# Side-Chain Changes in a Helical Minibinder Against a Solanaceae Cystatin Domain-Containing Protein

The target is a cystatin domain-containing protein from Solanaceae.

Target sequence: MRTTAMRSFCPTEHRPLFFPIYYRQIEQSNGFDIYDYPGISSLAGIGPYPEFNEEAELLTELANRAIREYNEKECNVFKYKLLKIEKVNTQLTGYREYFMTVKVFNLTLATPIETFQIHAAKRVYNNDKFILCCRPKEEAADG

Starting binder sequence: NKEPVISKALAQELVTNFLKLANQYRIVKAMPDSADVQLAKRSIYRDMRMIRQAFIDAHEEDPGDETLKRIIDFLKEQLKEVLQ

Modelled complex:
Amino acid sequence: MRTTAMRSFCPTEHRPLFFPIYYRQIEQSNGFDIYDYPGISSLAGIGPYPEFNEEAELLTELANRAIREYNEKECNVFKYKLLKIEKVNTQLTGYREYFMTVKVFNLTLATPIETFQIHAAKRVYNNDKFILCCRPKEEAADG
Amino acid sequence: NKEPVISKALAQELVTNFLKLANQYRIVKAMPDSADVQLAKRSIYRDMRMIRQAFIDAHEEDPGDETLKRIIDFLKEQLKEVLQ
Repeated sequence: MRTTAMRSFCPTEHRPLFFPIYYRQIEQSNGFDIYDYPGISSLAGIGPYPEFNEEAELLTELANRAIREYNEKECNVFKYKLLKIEKVNTQLTGYREYFMTVKVFNLTLATPIETFQIHAAKRVYNNDKFILCCRPKEEAADG
Repeated sequence: NKEPVISKALAQELVTNFLKLANQYRIVKAMPDSADVQLAKRSIYRDMRMIRQAFIDAHEEDPGDETLKRIIDFLKEQLKEVLQ
């Protein structure tokens, strides 16, 4: 049952036009940045997960593991500490995948707060967990 | 007698997602061809295969589970239909 006040009033038959733009957005941001589109909640792809604090223990574990692994690499001379998970996108396929945008502190330089992107996954039927990507967000911010 | 590798609730959620993806694939397939349409088709198809693969992997852990076998066969038929 749908509520009339909550629905987007896109032309009734034009929802399919958003699918290709959505997938381009996913491709361009590696899953970390998507805009709201009418009907996105009916897609089974990567989508916003505003309730991510309900899984705060798991997500903090994954994010800390990812940053620890990043710090342990010899090619990464700066060391970081997790401060906050700002935003999460998620998808359920053969894995529960999380695309986390996080704020971190640069322990080496004691510089302003920086942003990292962490892609992690948990297998749907057991506790196997994987860190697939952990990297500084490439766009420089003023400050 | 053992617990199913994939719970009934999780299996229902995964199959539901698969069917949503199959519907999305059919919609995008009907659009005029473009680079964006081709990207969408690849992405949707990959996600559908990942869901089916989860059931295949679970079935390898419990080969006697007839429910997993039936789900795998059903998803295989759905994949065939979207590709025709």

All structures and effects reported here are computed by a structure prediction model; none is measured, and no binding experiment has been done.

## 1. N17F/A40M

The predicted binding call for N17F/A40M against the target is a large loss, so the starting design remains the reference. In the reference, Asn17 on helix 1 packs on target Ala44 and its side chain hydrogen-bonds to the backbone of Leu92. Ala40 on helix 2 packs on target Tyr23. The mutant settles into no reliable pose, so its new contacts cannot be read. Phe cannot replace the hydrogen bond of Asn17, which may contribute, but the two changes are not separated.

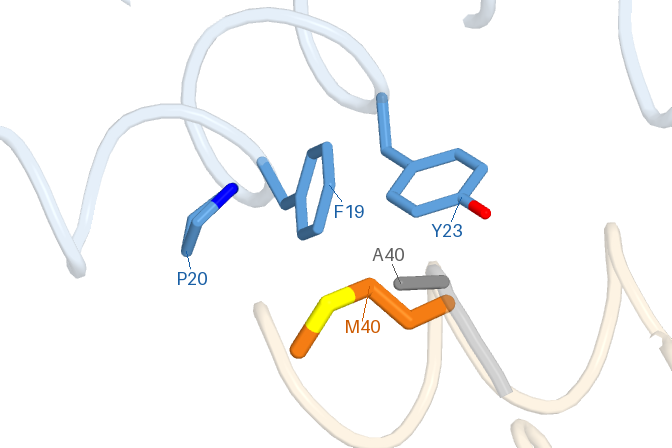
Close-up of A40M, with the old side chain in gray, the new one in orange and target residues Phe19, Pro20 and Tyr23 in blue. Dashes in these pictures mark polar contacts in a single prediction; the description keeps to bonds found in a majority of the models.

## 2. M50Y/A54Y

Modeling suggests that, upon M50Y/A54Y, the binder loses much of its affinity for the target; the reference is unchanged. Both positions lie on helix 2. Met50 packs on target Thr93 and Tyr95, whereas Tyr50 only grazes Thr93. Tyr54 packs on Gly94 and Tyr125, which Ala54 scarcely reaches, and binder Glu61 gains a hydrogen bond to Tyr125. Elsewhere, Ile6 loses its packing on Tyr125 and Asn17 its hydrogen bond to Leu92. Two bulky rings side by side probably disturb the neighboring contacts.

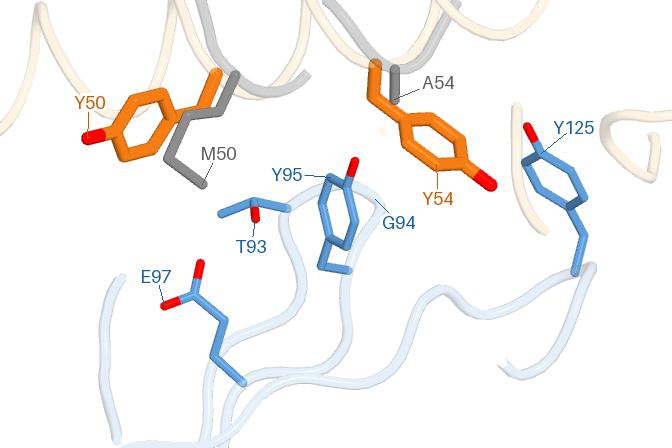
Close-up of M50Y and A54Y, with target residues Thr93, Gly94, Tyr95, Glu97 and Tyr125.

## 3. L10M/K20D

The L10M/K20D mutant is scored as beneficial in the model, and it becomes the new reference. Both residues are on helix 1. Leu10 packs on target Val124; Met10 keeps that contact and adds Leu92. Lys20 only skims Ser41, Ser42 and Ala44, while Asp20 packs on Ala44 and hydrogen-bonds through its side chain to that residue's backbone. The shorter, acidic side chain appears to suit this loop better, though the gain cannot be divided between the two changes.

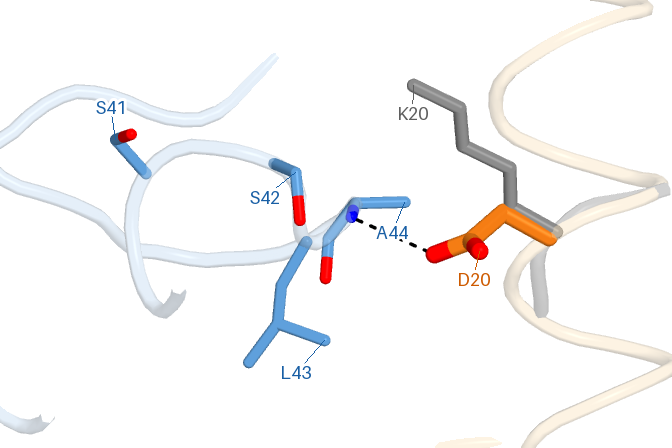
Close-up of K20D, with target residues Ser41, Ser42, Leu43 and Ala44.

## 4. N17F/Q24T

After N17F/Q24T, the predicted affinity for the target is far lower, and the reference stays in place. Phe17 packs on target Leu43, Ala44 and Leu92 but loses the hydrogen bond that Asn17 makes to the Leu92 backbone. Gln24, also on helix 1, packs on Phe19 and hydrogen-bonds to Tyr23 and to the backbone of Ala44; Thr24 keeps only the packing. The Asp20 hydrogen bond and the Glu13 salt bridge with Arg96 vanish too, despite a new salt bridge between binder Asp57 and target Arg123. Added hydrophobic contact seems a poor exchange for this much lost polar pairing.

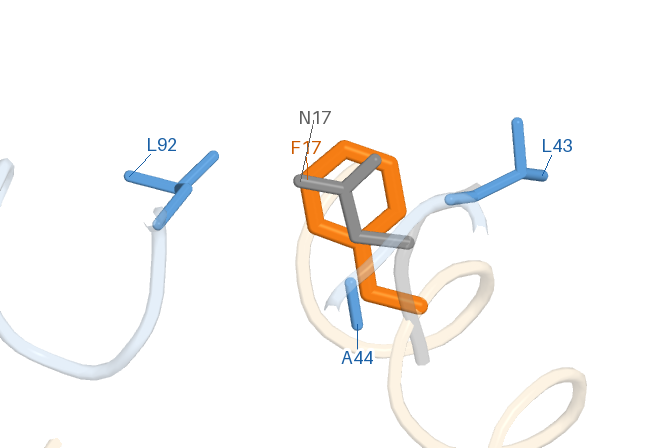
Close-up of N17F, with target residues Leu43, Ala44 and Leu92.

## 5. D20E/M50H

Incorporating D20E/M50H is expected to reduce affinity, and the change is not carried forward. Glu20 retains the negative charge of Asp20 but loses its hydrogen bond and touches Ser42 and Ala44 only lightly. On helix 2, His50 makes slight contact with Thr93 and Gly94 where Met50 packs firmly on Thr93. The extra length of Glu may explain the missed hydrogen bond; the share due to His50 is unknown.

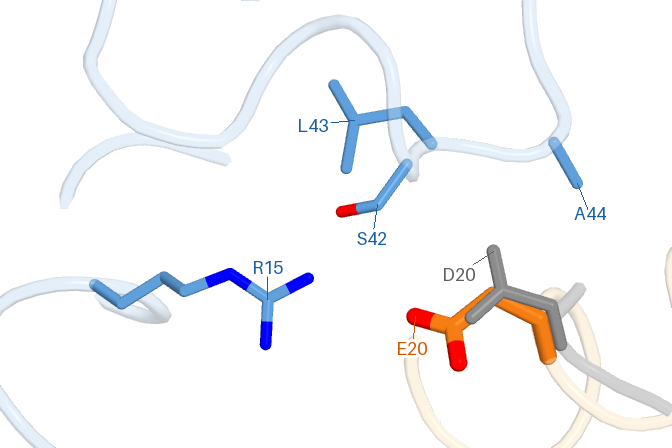
Close-up of D20E, with target residues Arg15, Ser42, Leu43 and Ala44.

## 6. D36T/I44G

Carrying D36T/I44G, the binder forms a predicted interaction with the target that is much weaker than that of the reference, which is retained. Asp36, at the start of helix 2, packs on target Pro20 and Arg24 and forms a salt bridge with Arg24. Ile44, farther along the helix, packs on Tyr23. The model reaches no dependable placement for the mutant. Uncharged Thr cannot form the salt bridge and Gly has no side chain to pack, so either change, or both, could be responsible.

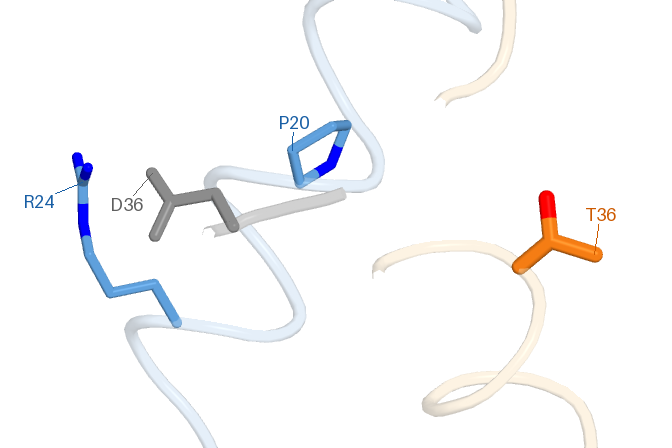
Close-up of D36T, the variant laid onto the earlier design's pose, with target residues Pro20 and Arg24.

## 7. D20G/L21A

The predicted binding call for D20G/L21A against the target is a loss, and the reference does not change. Gly20 keeps no stable contact with the target, so the Asp20 hydrogen bond to the Ala44 backbone disappears. Next to it on helix 1, Leu21 packs on Ala44, while the smaller Ala21 hardly meets it. Both changes remove side-chain contact from the same target loop, which plausibly accounts for the result.

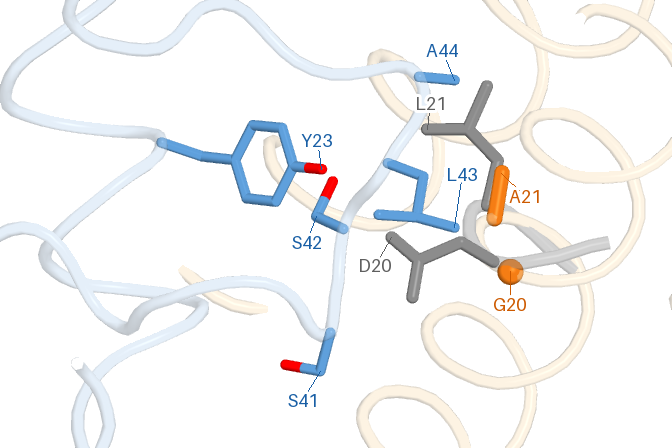
Close-up of D20G and L21A, with target residues Tyr23, Ser41, Ser42, Leu43 and Ala44.

## 8. V5P/L14Y

Modeling suggests that, upon V5P/L14Y, the binder loses affinity for the target; neither change is kept. Val5, in the N-terminal loop, packs on target Tyr125, and Pro5 does so only faintly. On helix 1, Tyr14 keeps the Leu14 packing on Leu92 and Thr93, adds Val124, and gains a hydrogen bond to the Thr93 backbone. Yet Ile6 and Ala58 let go of Tyr125, and Glu13 loses its salt bridge with Arg96. The local gains of Tyr14 apparently do not offset the weaker hold on Tyr125.

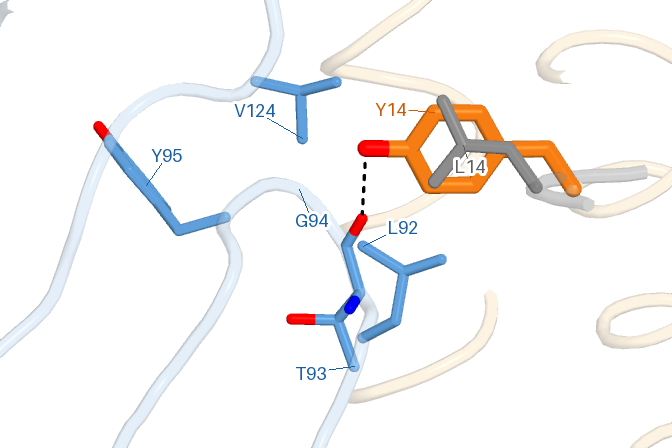
Close-up of L14Y, with target residues Leu92, Thr93, Gly94, Tyr95 and Val124.

## 9. M10T/D20K

The M10T/D20K mutant is scored as detrimental in the model, leaving the reference as it is. Thr10 still packs on target Val124 but no longer on Leu92. Lys20 packs on Ser42 and Ala44, and its side chain hydrogen-bonds to the backbone of Ser41 rather than that of Ala44. A hydrogen bond is therefore present in both designs, and the contacts alone do not show which change costs more.

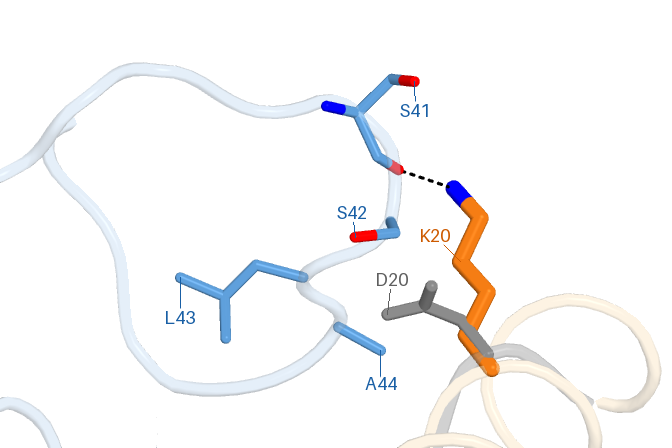
Close-up of D20K, with target residues Ser41, Ser42, Leu43 and Ala44.

## 10. V37W/D47A

After V37W/D47A, the predicted affinity for the target is far lower, and the reference holds. On helix 2, Val37 just brushes target Pro20, whereas Trp37 packs on Pro16, Phe19 and Pro20. Ala47 loses the hydrogen bond that Asp47 makes to Gln91. Met31 also leaves Pro20, Asp36 no longer packs on Arg24, and Asn17 loses its hydrogen bond to Leu92. The large Trp may gain its contacts by displacing those around it.

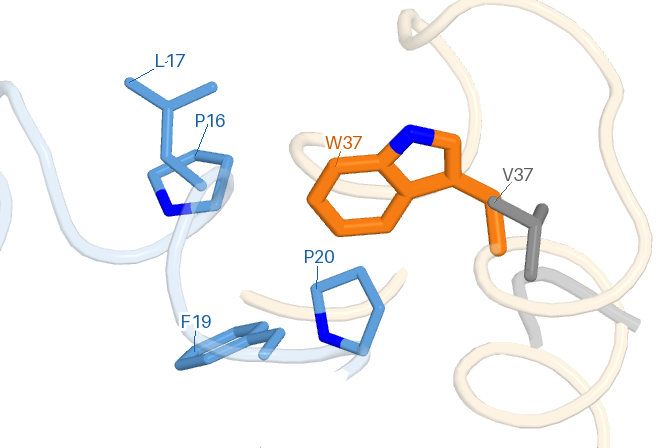
Close-up of V37W, with target residues Pro16, Leu17, Phe19 and Pro20.

## 11. V28E/A40V

Incorporating V28E/A40V is expected to reduce affinity greatly, so the reference is kept. Val28, near the end of helix 1, packs on target Phe19, and Ala40 on helix 2 packs on Tyr23. The mutant's position on the target is too uncertain for its contacts to be described. A charged Glu is a poor match for the aromatic Phe19, although the effect of Val40 is not isolated.

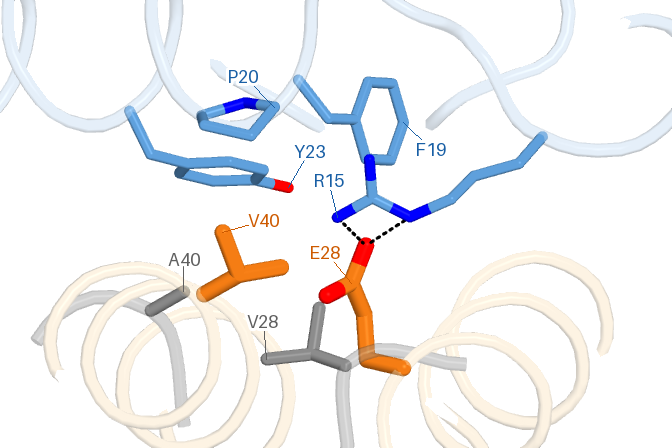
Close-up of V28E and A40V, with target residues Arg15, Phe19, Pro20 and Tyr23.

## 12. I27E/D36W

Carrying I27E/D36W, the binder forms a predicted interaction with the target that is weaker than that of the reference, which stands. Ile27 on helix 1 packs on target Pro16 and Phe19; Glu27 instead forms a salt bridge with Arg15. Trp36 packs on Phe19, Pro20 and Tyr23 but gives up the Asp36 salt bridge with Arg24. The Asn17 hydrogen bond and the Ser43 packing on Tyr23 are also lost. One salt bridge is thus exchanged for another, and the loss of hydrophobic contact at position 27 may tip the balance.

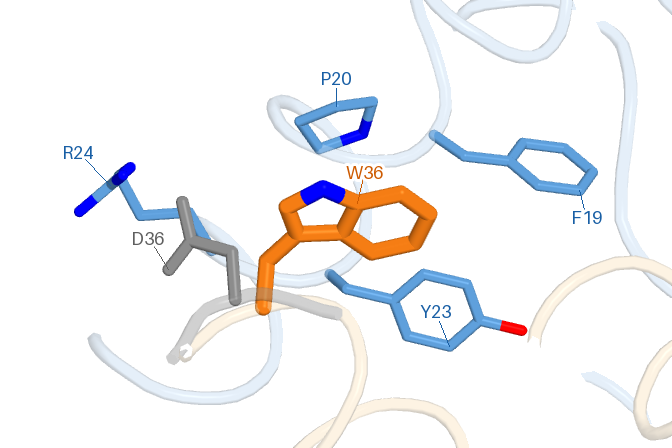
Close-up of D36W, with target residues Phe19, Pro20, Tyr23 and Arg24.

## 13. N17M/V28Y

The predicted binding call for N17M/V28Y against the target is a large loss, and the reference is unaltered. Asn17 supplies packing on Ala44 and a hydrogen bond to the Leu92 backbone, while Val28 packs on Phe19. No trustworthy arrangement emerges for the mutant. Met, like Phe, cannot make the hydrogen bond of Asn17, but Tyr28 is much larger than Val and could equally be at fault.

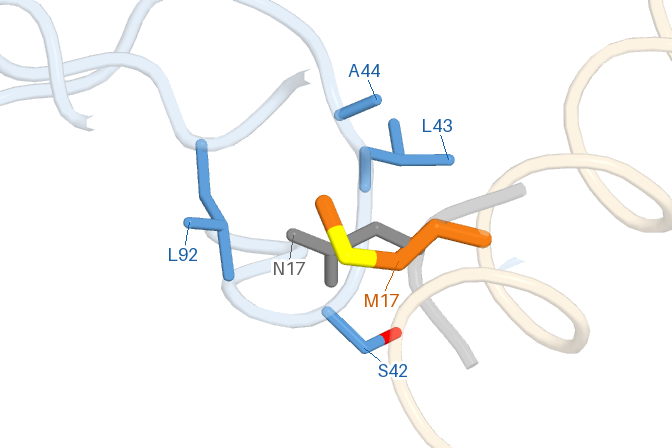
Close-up of N17M, with target residues Ser42, Leu43, Ala44 and Leu92.

## 14. D47E/A54V

Modeling suggests that, upon D47E/A54V, the binder loses much of its affinity for the target, and the reference persists. Glu47 touches Tyr23, Ala44, Gly45 and Gln91 only loosely and lacks the Asp47 hydrogen bond to Gln91. Val54 packs on Gly94, as Ala54 does. Across the interface, Glu13 loses its salt bridge and Asp20 all its contact with Ala44. The longer Glu may crowd this region, but the bulkier Val54 is not excluded as a cause.

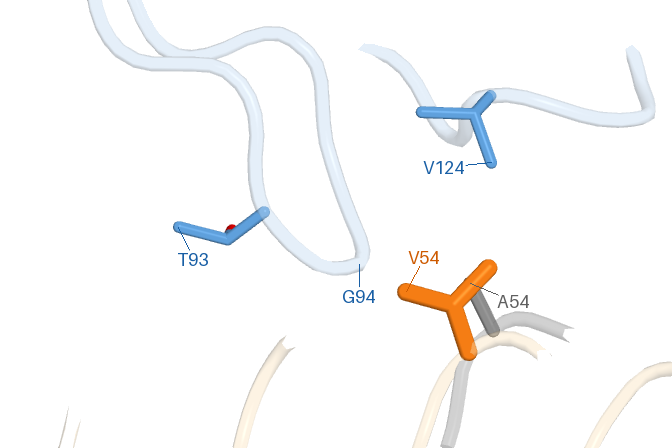
Close-up of A54V, with target residues Thr93, Gly94 and Val124.

## 15. E13A/E61Q

The E13A/E61Q mutant is scored as inconsequential in the model, and the reference is not replaced. Glu13 on helix 1 packs on target Leu92 and forms a salt bridge with Arg96; Ala13 loses the salt bridge and nearly all the packing. Gln61, at the far end of helix 2, still packs on Tyr125, though Ile6 and Ala58 do not. The contacts alone would suggest a cost, and they do not explain why none is predicted.

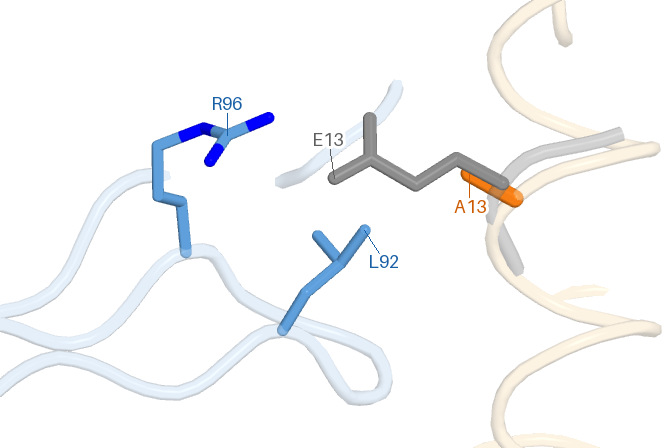
Close-up of E13A, with target residues Leu92 and Arg96.

## 16. M10A/L21F

After M10A/L21F, the predicted affinity for the target is about the same, and the reference remains. Ala10 loses the Met10 packing on Leu92 and only lightly meets Val124. Phe21 packs on Ala44, as Leu21 does, and extends to Gly45. Asp57 gains a salt bridge with Arg123, while Asp47 loses its hydrogen bond to Gln91. The larger Phe21 may compensate for the smaller Ala10.

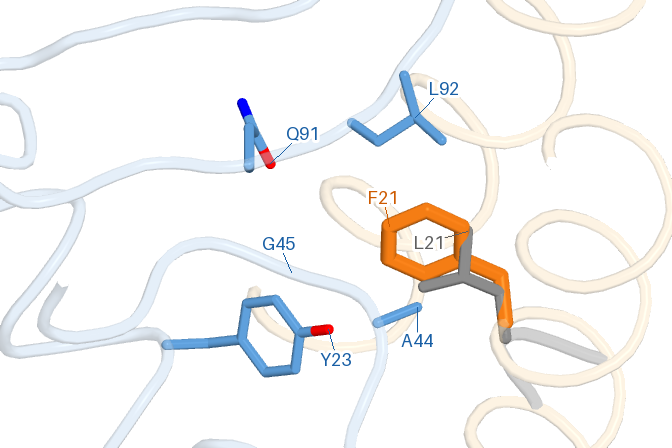
Close-up of L21F in the M10A/L21F mutant, with target residues Tyr23, Ala44, Gly45, Gln91 and Leu92.

## 17. L21F/M31Q

Incorporating L21F/M31Q is expected to boost affinity, and this mutant becomes the reference. Phe21 again packs on Ala44 and Gly45. Gln31, in the loop between the helices, packs on Pro16 and Pro20 just as Met31 does. Leu14 gains packing on Val124 and Met50 on Tyr95, while the Asp47 hydrogen bond to Gln91 is lost. The broader contact of Phe21 is a plausible source of the gain, but the contribution of Gln31 is not isolated.

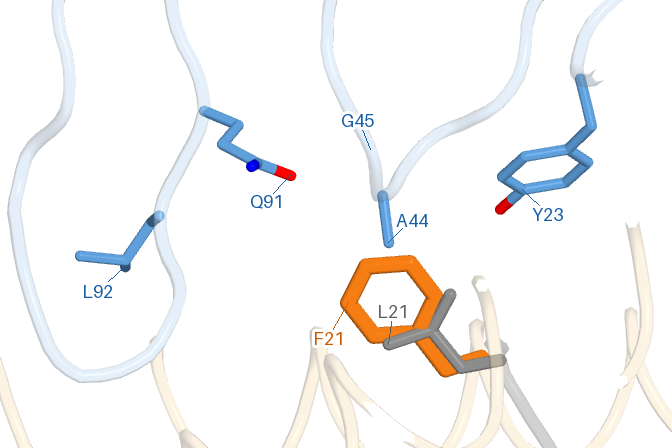
Close-up of L21F in the L21F/M31Q mutant, with target residues Tyr23, Ala44, Gly45, Gln91 and Leu92.

## Best design

The best design overall is the L21F/M31Q mutant, which also carries L10M/K20D. Its predicted affinity is far higher than that of the starting design.

Final binder sequence: NKEPVISKAMAQELVTNFLDFANQYRIVKAQPDSADVQLAKRSIYRDMRMIRQAFIDAHEEDPGDETLKRIIDFLKEQLKEVLQ

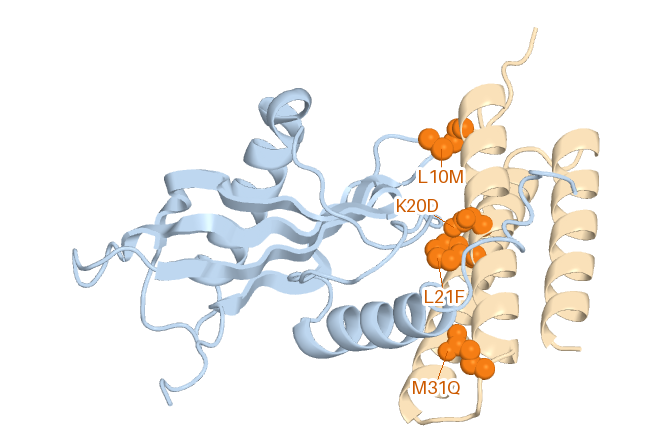
The whole final complex, with the target in pale blue, the binder in pale orange and the side chains that differ from the start as orange spheres.

## What this target favors in a binder

The predictions favor a polar hold on the target's Ala44 and Leu92 backbones. Asn suits position 17, where mutants with Phe or Met fare far worse, and Asp suits position 20, where those with Glu, Gly or Lys fare worse. Gln24 appears useful for the same reason, on thinner evidence. Every one of these changes is tested alongside another, so the lessons are likely rather than proven.

Beside Ala44 and Gly45, a large hydrophobic residue at position 21 looks favorable: Phe appears in the best design, and Ala in a weaker one. Around target Phe19 and Tyr23, the predictions favor Ile27, Val28, Ala40 and Ile44, and caution against charge at 27 or 28 and added bulk at 28 or 40. Asp36 is the preferred partner for Arg24. Along target Thr93 and Gly94, Met50 and the small Ala54 do better than the alternatives tried.

Some contacts matter less than they appear to. The Glu13 salt bridge with Arg96 is lost in one mutant at no predicted cost. The Asp47 hydrogen bond to Gln91 is absent from the best design, although mutants with Ala or Glu at position 47 are much weaker. New contacts are also no guarantee: Trp37, Tyr14 and Tyr54 all gain them in mutants predicted to bind less well. The predictions favor side chains that fit without disturbing their neighbors.